Engineer: The target is a PDZ domain-containing protein from Bacteroidota, possibly just one domain of it. Our binder is a nanobody.

Target: MGKSSFKVSMGIMPDYTFSGNGVLVDGVSENRPAEKAGVKTGDVIIQLGEHKVSDVQTYMQALNKFNKGQSTKVKLLRGKEELTLDLTF

Starting nanobody: QVQLVESGGGLVQPGGSLRLSCAASGFTSNVLLDGWFRQDPGKEREFVAALFWINGNTAYADSVKGRFTISRDNAKNTLYLQMNNPKPEDTAVYYCARMTRRGGYAYDFEFDYWGQGTQVTVSS

In silico complex, binder last:
Amino acid sequence: MGKSSFKVSMGIMPDYTFSGNGVLVDGVSENRPAEKAGVKTGDVIIQLGEHKVSDVQTYMQALNKFNKGQSTKVKLLRGKEELTLDLTF
Amino acid sequence: QVQLVESGGGLVQPGGSLRLSCAASGFTSNVLLDGWFRQDPGKEREFVAALFWINGNTAYADSVKGRFTISRDNAKNTLYLQMNNPKPEDTAVYYCARMTRRGGYAYDFEFDYWGQGTQVTVSS
Repeated sequence: MGKSSFKVSMGIMPDYTFSGNGVLVDGVSENRPAEKAGVKTGDVIIQLGEHKVSDVQTYMQALNKFNKGQSTKVKLLRGKEELTLDLTF
Repeated sequence: QVQLVESGGGLVQPGGSLRLSCAASGFTSNVLLDGWFRQDPGKEREFVAALFWINGNTAYADSVKGRFTISRDNAKNTLYLQMNNPKPEDTAVYYCARMTRRGGYAYDFEFDYWGQGTQVTVSS
């Protein structure tokens, strides 16, 4: 397996067809940053650090701003509740 | 069986232009994302541009925004990177890549298929 396409990854499976605001989490990989931070399937990610996430394109752009080992905040919607989680890449 | 083949690389003068092509063959379904990446010797592969199939939206690395354009021609099954106003720092091997939905698993922009690369050299 080659190296990752990006410097970091969260370890989620985005729903690439989701049309709402944010990124709908369709899956979470075991023992990766998202799982360790408490991200769950069904969450809608709306911000990563200081970068708003409104779709998969802005999520991709936001990931490109981080480096391995960096800690940040992930803001998401879980049902009607807004949560902010601590995540380390 | 599935294949991505880049072409159109070469030597270009600063301020000129060059168009890279990526011919795709053997793919049967479920393309999610096409992209261009580049790599200098001894460095990590760097994201350049992406084109999302569901809506046609694009994303670009800050270093190429406003100068490079990703596009596709569905009739020719070909992805393009138009490189306008190239700079010496754009010198690299350029790779096209494709992400497909494989059994519903497509974690964080992990591209499944890669071309062999085409060299672009921008004279200094």

Where does it sit?

Analyst: Between a target strand carrying Ile12 and Met13 and a helix spanning Val56 to Lys65, with loops alongside. Numbering is sequential along each chain, not an antibody scheme. Plausible as they may be, all structures and binding effects here are computed, not measured.

Engineer: Each round edits the nanobody and is compared with the best design so far, the reference. First is F109Y. Phe109, in CDR3, nestles among target Phe6, Tyr16, Val56, Tyr59, Met60 and Leu63.

Analyst: Predicted binding is reduced. The tyrosine hydrogen-bonds to the backbone of target Val56 but leaves Phe6. This largely hydrophobic pocket probably accommodates a hydroxyl poorly.

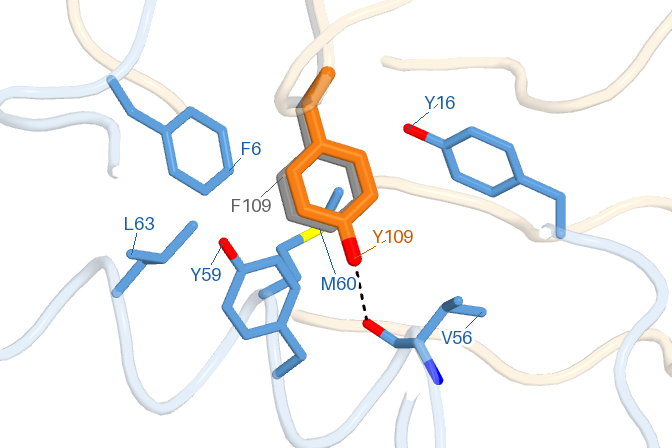
F109Y among target Phe6, Tyr16, Tyr59 and Met60, with the old side chain gray, the new one orange and target residues blue. In every panel, a dashed line is a polar contact in that particular model; a bond that most other predictions lack is treated as absent in the text.

Engineer: What about I54K+D108H? Ile54, in CDR2, grazes target Tyr16 and Thr17. Asp108, in CDR3, hydrogen-bonds to target Tyr59 and the backbone of Met10, Gly11 and Ile12.

Analyst: Predicted binding is far weaker, with no reliable pose. Backbone amides suit a carboxylate, which histidine cannot mimic, though the lysine may also contribute.

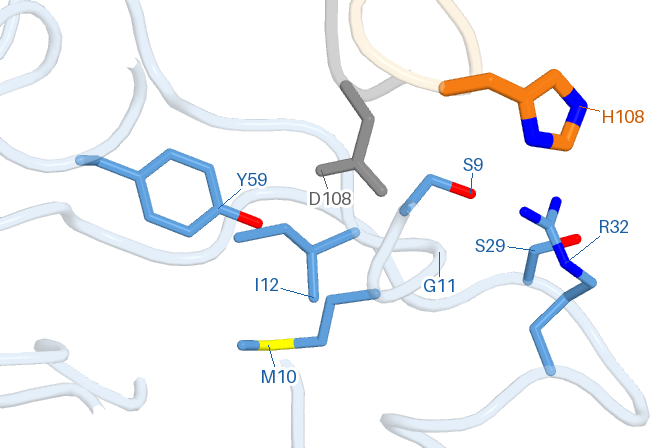
D108H, laid onto the reference pose, near target Met10, Gly11, Ile12 and Tyr59.

Engineer: And N55S+D108N? Asn55, in CDR2, hydrogen-bonds to target Gln57, and Asp108 holds that same backbone stretch.

Analyst: By the model, this is less likely to bind, and its placement is uncertain. Asparagine keeps aspartate's shape without its charge, so charge may matter, but the edits can't be separated.

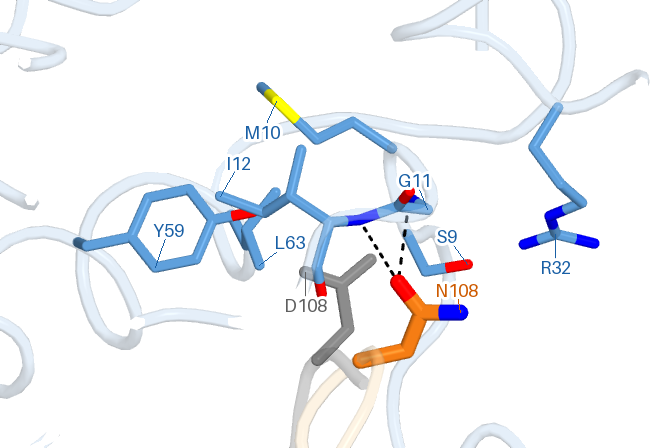
D108N beside target Met10, Gly11, Ile12 and Tyr59.

Engineer: Next, L33I+Y105R. Leu33, in CDR1, touches target Met60, and Tyr105, in CDR3, touches Met13.

Analyst: Predicted binding is improved, making this the reference. Ile33 keeps Met60, while Arg105 finds no lasting partner. Binder Phe37 and Phe47 gain target Phe6 and Asn64 respectively, so the framework may settle closer. Neither edit can be credited alone.

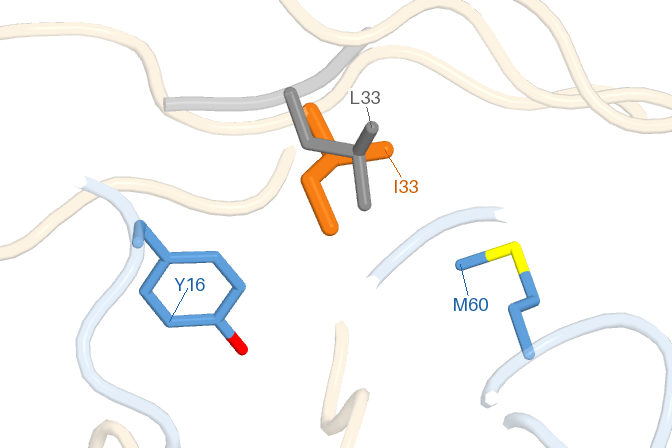
L33I beside target Tyr16 and Met60.

Engineer: How does D108G+F109W fare? Asp108 grips the target backbone, and Phe109 fills the pocket.

Analyst: Predicted binding is greatly reduced, and no dependable pose emerges. Glycine removes the carboxylate, and tryptophan may overcrowd the pocket.

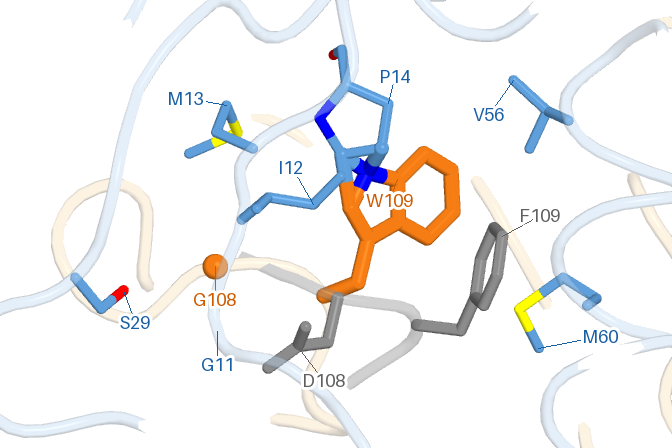
D108G+F109W near target Gly11, Ile12, Val56 and Met60.

Engineer: And D108E+F109D, replacing those same backbone and pocket contacts?

Analyst: Predicted binding is weaker. Glu108 retains the bonds to target Met10, Gly11 and Ile12. Asp109 leaves the pocket for Ser9 and a salt bridge with Arg32, which probably cannot repay the lost hydrophobic burial.

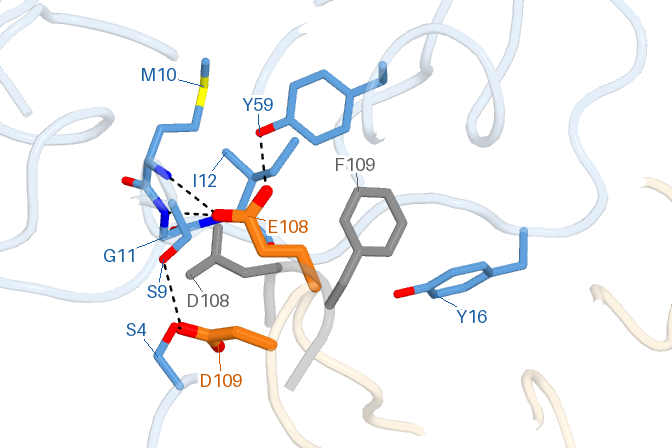
D108E+F109D near target Ser9, Met10, Gly11, Ile12 and Tyr59.

Engineer: Then N55K+D108Y, where Asn55 bonds to target Gln57 and Asp108 to the backbone?

Analyst: The model makes this less likely to bind. Lys55 bonds to the backbone of target Phe18, but Tyr108 merely rests against Arg32. Losing the hydrogen-bond network is the likelier cost.

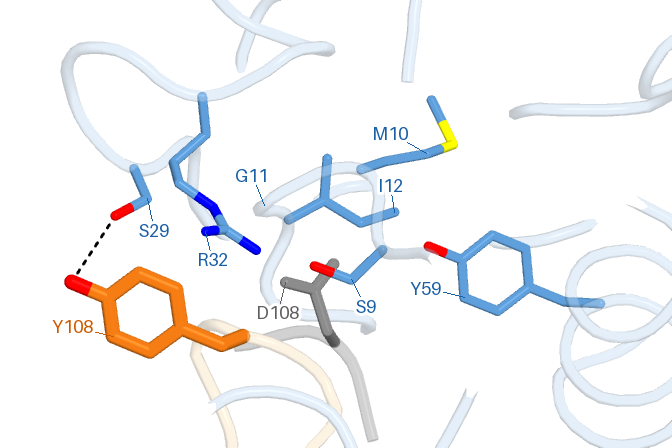
D108Y near target Met10, Gly11, Ile12 and Arg32.

Engineer: What of I33L+I54R? Ile33 lies against target Met60, and Ile54 against Thr17.

Analyst: Predicted binding is reduced. Leu33 still touches Met60, and Arg54 adds a hydrogen bond to Thr17's backbone. These contacts don't explain the decline.

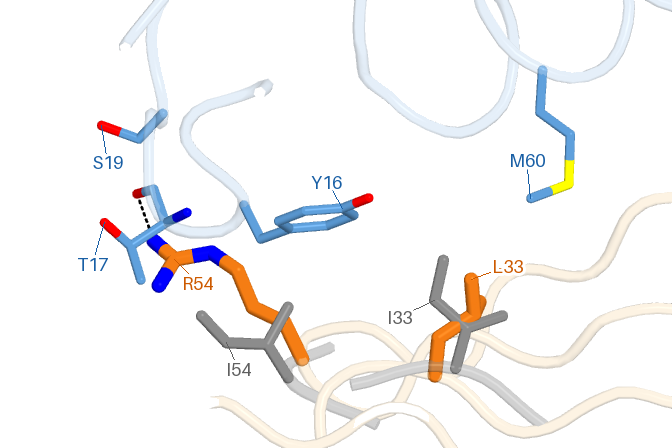
I33L+I54R near target Tyr16, Thr17 and Met60.

Engineer: Now N55L+Y107I. Asn55 has its bond to target Gln57, while Tyr107, in CDR3, covers Ile12, Met13 and Gly27 through Ser29.

Analyst: Predicted binding is stronger, and both edits enter the reference. Leu55 only brushes target Tyr16 and Phe18, and Ile107 meets Gly11. However, binder Ile33, Phe52 and Ile54 all gain contact with target Tyr16. Better enclosure of that ring may explain the pair's result.

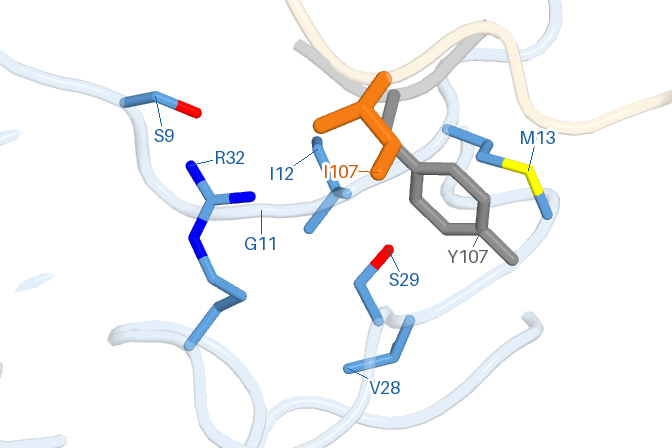
Y107I near target Gly11, Ile12, Met13 and Ser29.

Engineer: What happens with F111G+D112R, in CDR3? Phe111 touches target Ser5, and Asp112 skims Lys3.

Analyst: By the model, it is much less likely to bind, with no trustworthy pose. Glycine may loosen the loop, and arginine brings positive charge near target Lys3.

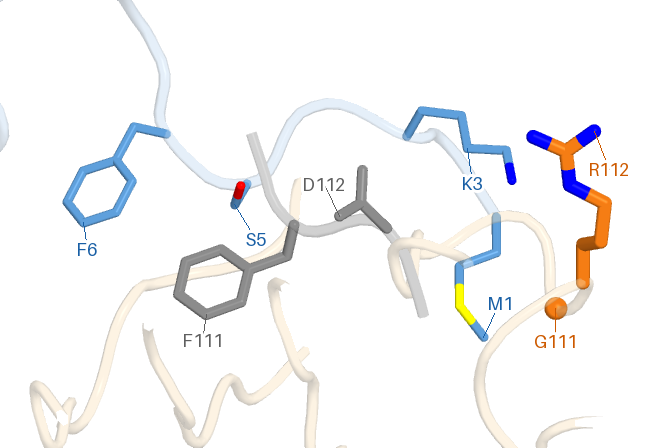
F111G+D112R, laid onto the reference pose, near target Lys3, Ser5 and Phe6.

Engineer: And L55V+F111Y? Leu55 lightly touches target Tyr16 and Phe18, and Phe111 sits against Ser5.

Analyst: Predicted binding is much weaker. Val55 still grazes Tyr16 and Tyr111 keeps Ser5, but binder Ile33 loses target Met60 and Phe52 loses Tyr16. The edits may disturb neighboring packing, though the contacts hardly explain so large a drop.

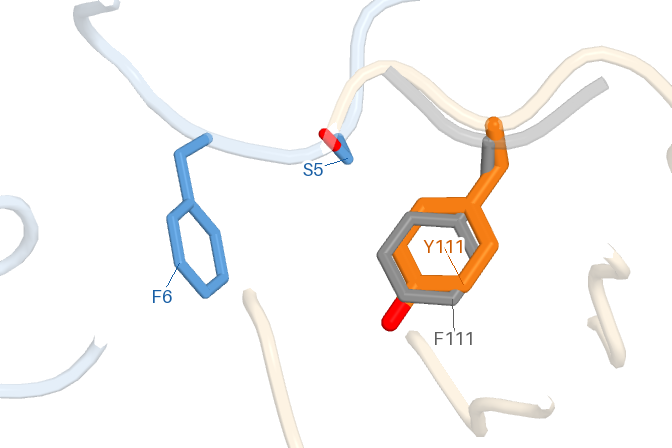
F111Y beside target Ser5 and Phe6.

Engineer: Next, R101L+G104V, in CDR3. Arg101 just reaches target Tyr16, and Gly104 just reaches Met13.

Analyst: This pair reduces predicted binding. Neither replacement holds a contact, and binder Asp108 loses packing against target Ile12 and Pro14. Perhaps the loop changes shape, since valine allows fewer backbone angles than glycine.

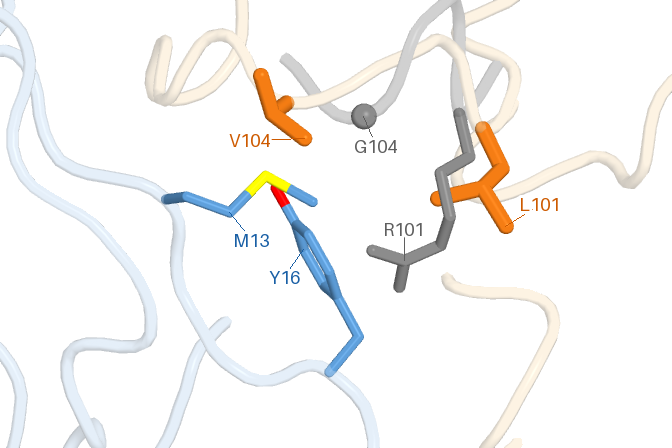
R101L+G104V near target Met13 and Tyr16.

Engineer: What about F109L alone? Phe109 contacts target Phe6, Tyr16, Tyr59, Met60 and Leu63.

Analyst: Predicted binding is sharply reduced. Of those, leucine keeps only Tyr59 and Met60. Hydrophobicity alone seems insufficient without a ring that spans the pocket.

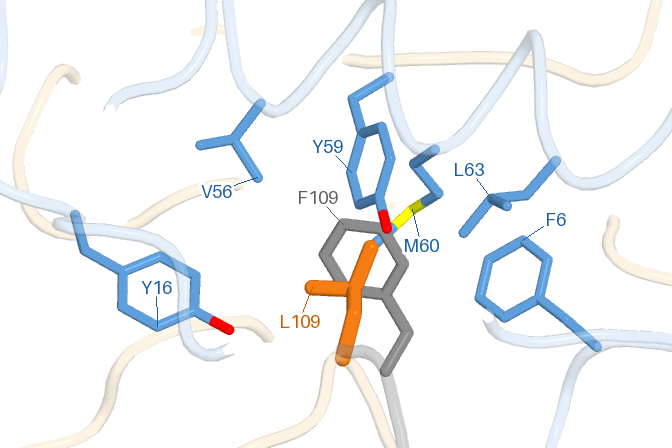
F109L among target Phe6, Tyr16, Tyr59, Met60 and Leu63.

Engineer: And T58I+F109A? Thr58, in CDR2, is at the edge of target Gln57, and Phe109 occupies the pocket.

Analyst: Predicted binding is weaker. Ile58's backbone bonds to target Gln57, while Ala109 keeps only Phe6 and a backbone bond to Ser5, probably leaving the pocket underfilled.

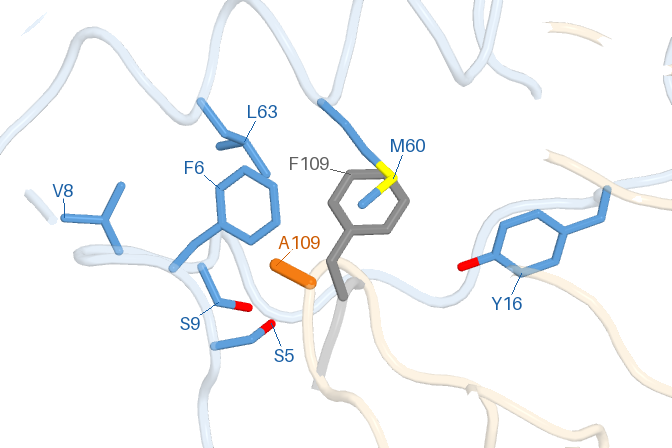
F109A near target Ser5, Phe6, Tyr16, Met60 and Leu63.

Engineer: Then T58I by itself, replacing the threonine that grazes target Gln57?

Analyst: The model finds it more likely to bind, so it becomes the reference. That points to F109A as the previous round's liability. The backbones of binder Ile58 and Tyr60 bond to target Gln57 and Gln61 respectively, and binder Asn57 gains target Val56. Isoleucine probably acts indirectly, positioning this segment against the helix.

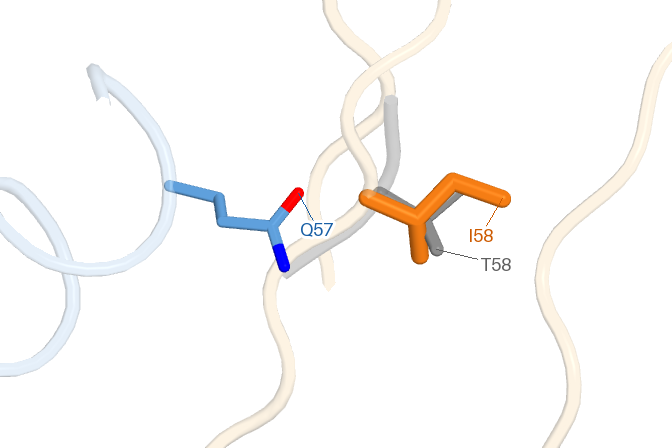
T58I beside target Gln57.

Engineer: How about F52L+N57A, in CDR2? Phe52 touches target Tyr16, Val56, Gln57 and Met60. Asn57 touches Val56 and hydrogen-bonds to Gln57.

Analyst: Predicted binding is far weaker. Leu52 retains only Val56, and Ala57 touches Gln57 without the bond. The smaller side chains probably leave the helix poorly covered, though their shares are unknown.

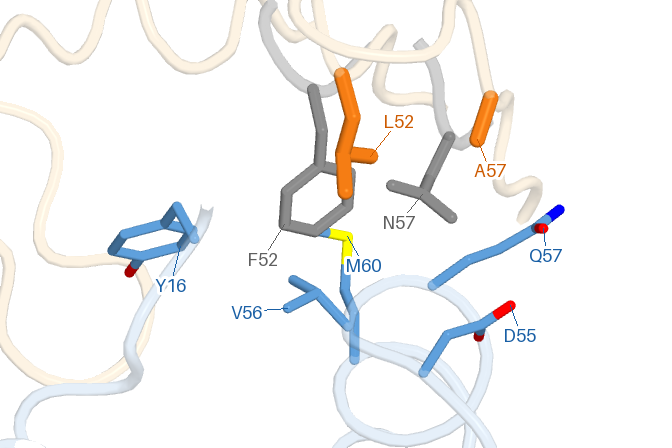
F52L+N57A near target Tyr16, Val56, Gln57 and Met60.

Engineer: Which design comes out best overall?

Analyst: The one carrying L33I+N55L+T58I+Y105R+Y107I. Its predicted binding is much stronger than the start's, and its interface is modelled confidently.

Final nanobody: QVQLVESGGGLVQPGGSLRLSCAASGFTSNVLIDGWFRQDPGKEREFVAALFWILGNIAYADSVKGRFTISRDNAKNTLYLQMNNPKPEDTAVYYCARMTRRGGRAIDFEFDYWGQGTQVTVSS

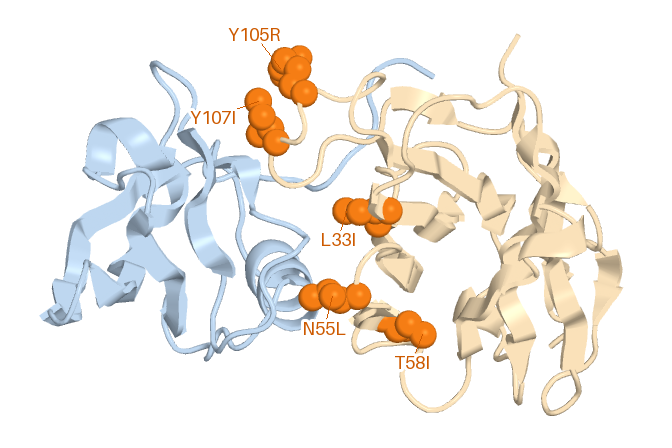
The final complex, with the target pale blue, the binder pale orange and side chains differing from the start as orange spheres.

Engineer: So what does this target want?

Analyst: The predictions favor phenylalanine at binder position 109, in the pocket of target Phe6, Tyr16, Tyr59, Met60 and Leu63. Beside it they favor aspartate at 108, bonded to the backbone of target Met10 through Ile12, although that position never changes alone.

Around target Tyr16 and Met60, they favor hydrophobic cover from binder Ile33, Phe52 and Ile54. Along the helix, they favor binder Asn57 and Ile58 bonding to target Gln57. Binder Leu55, Arg105 and Ile107 are supported only as parts of paired edits.

They argue against shrinking Phe109 or making it polar, removing the carboxylate at 108, trimming Phe52 and Asn57 together, or assuming that a lightly contacting residue such as Phe111 is free to change. A new hydrogen bond or salt bridge is no guarantee of stronger predicted binding, especially when it displaces hydrophobic packing.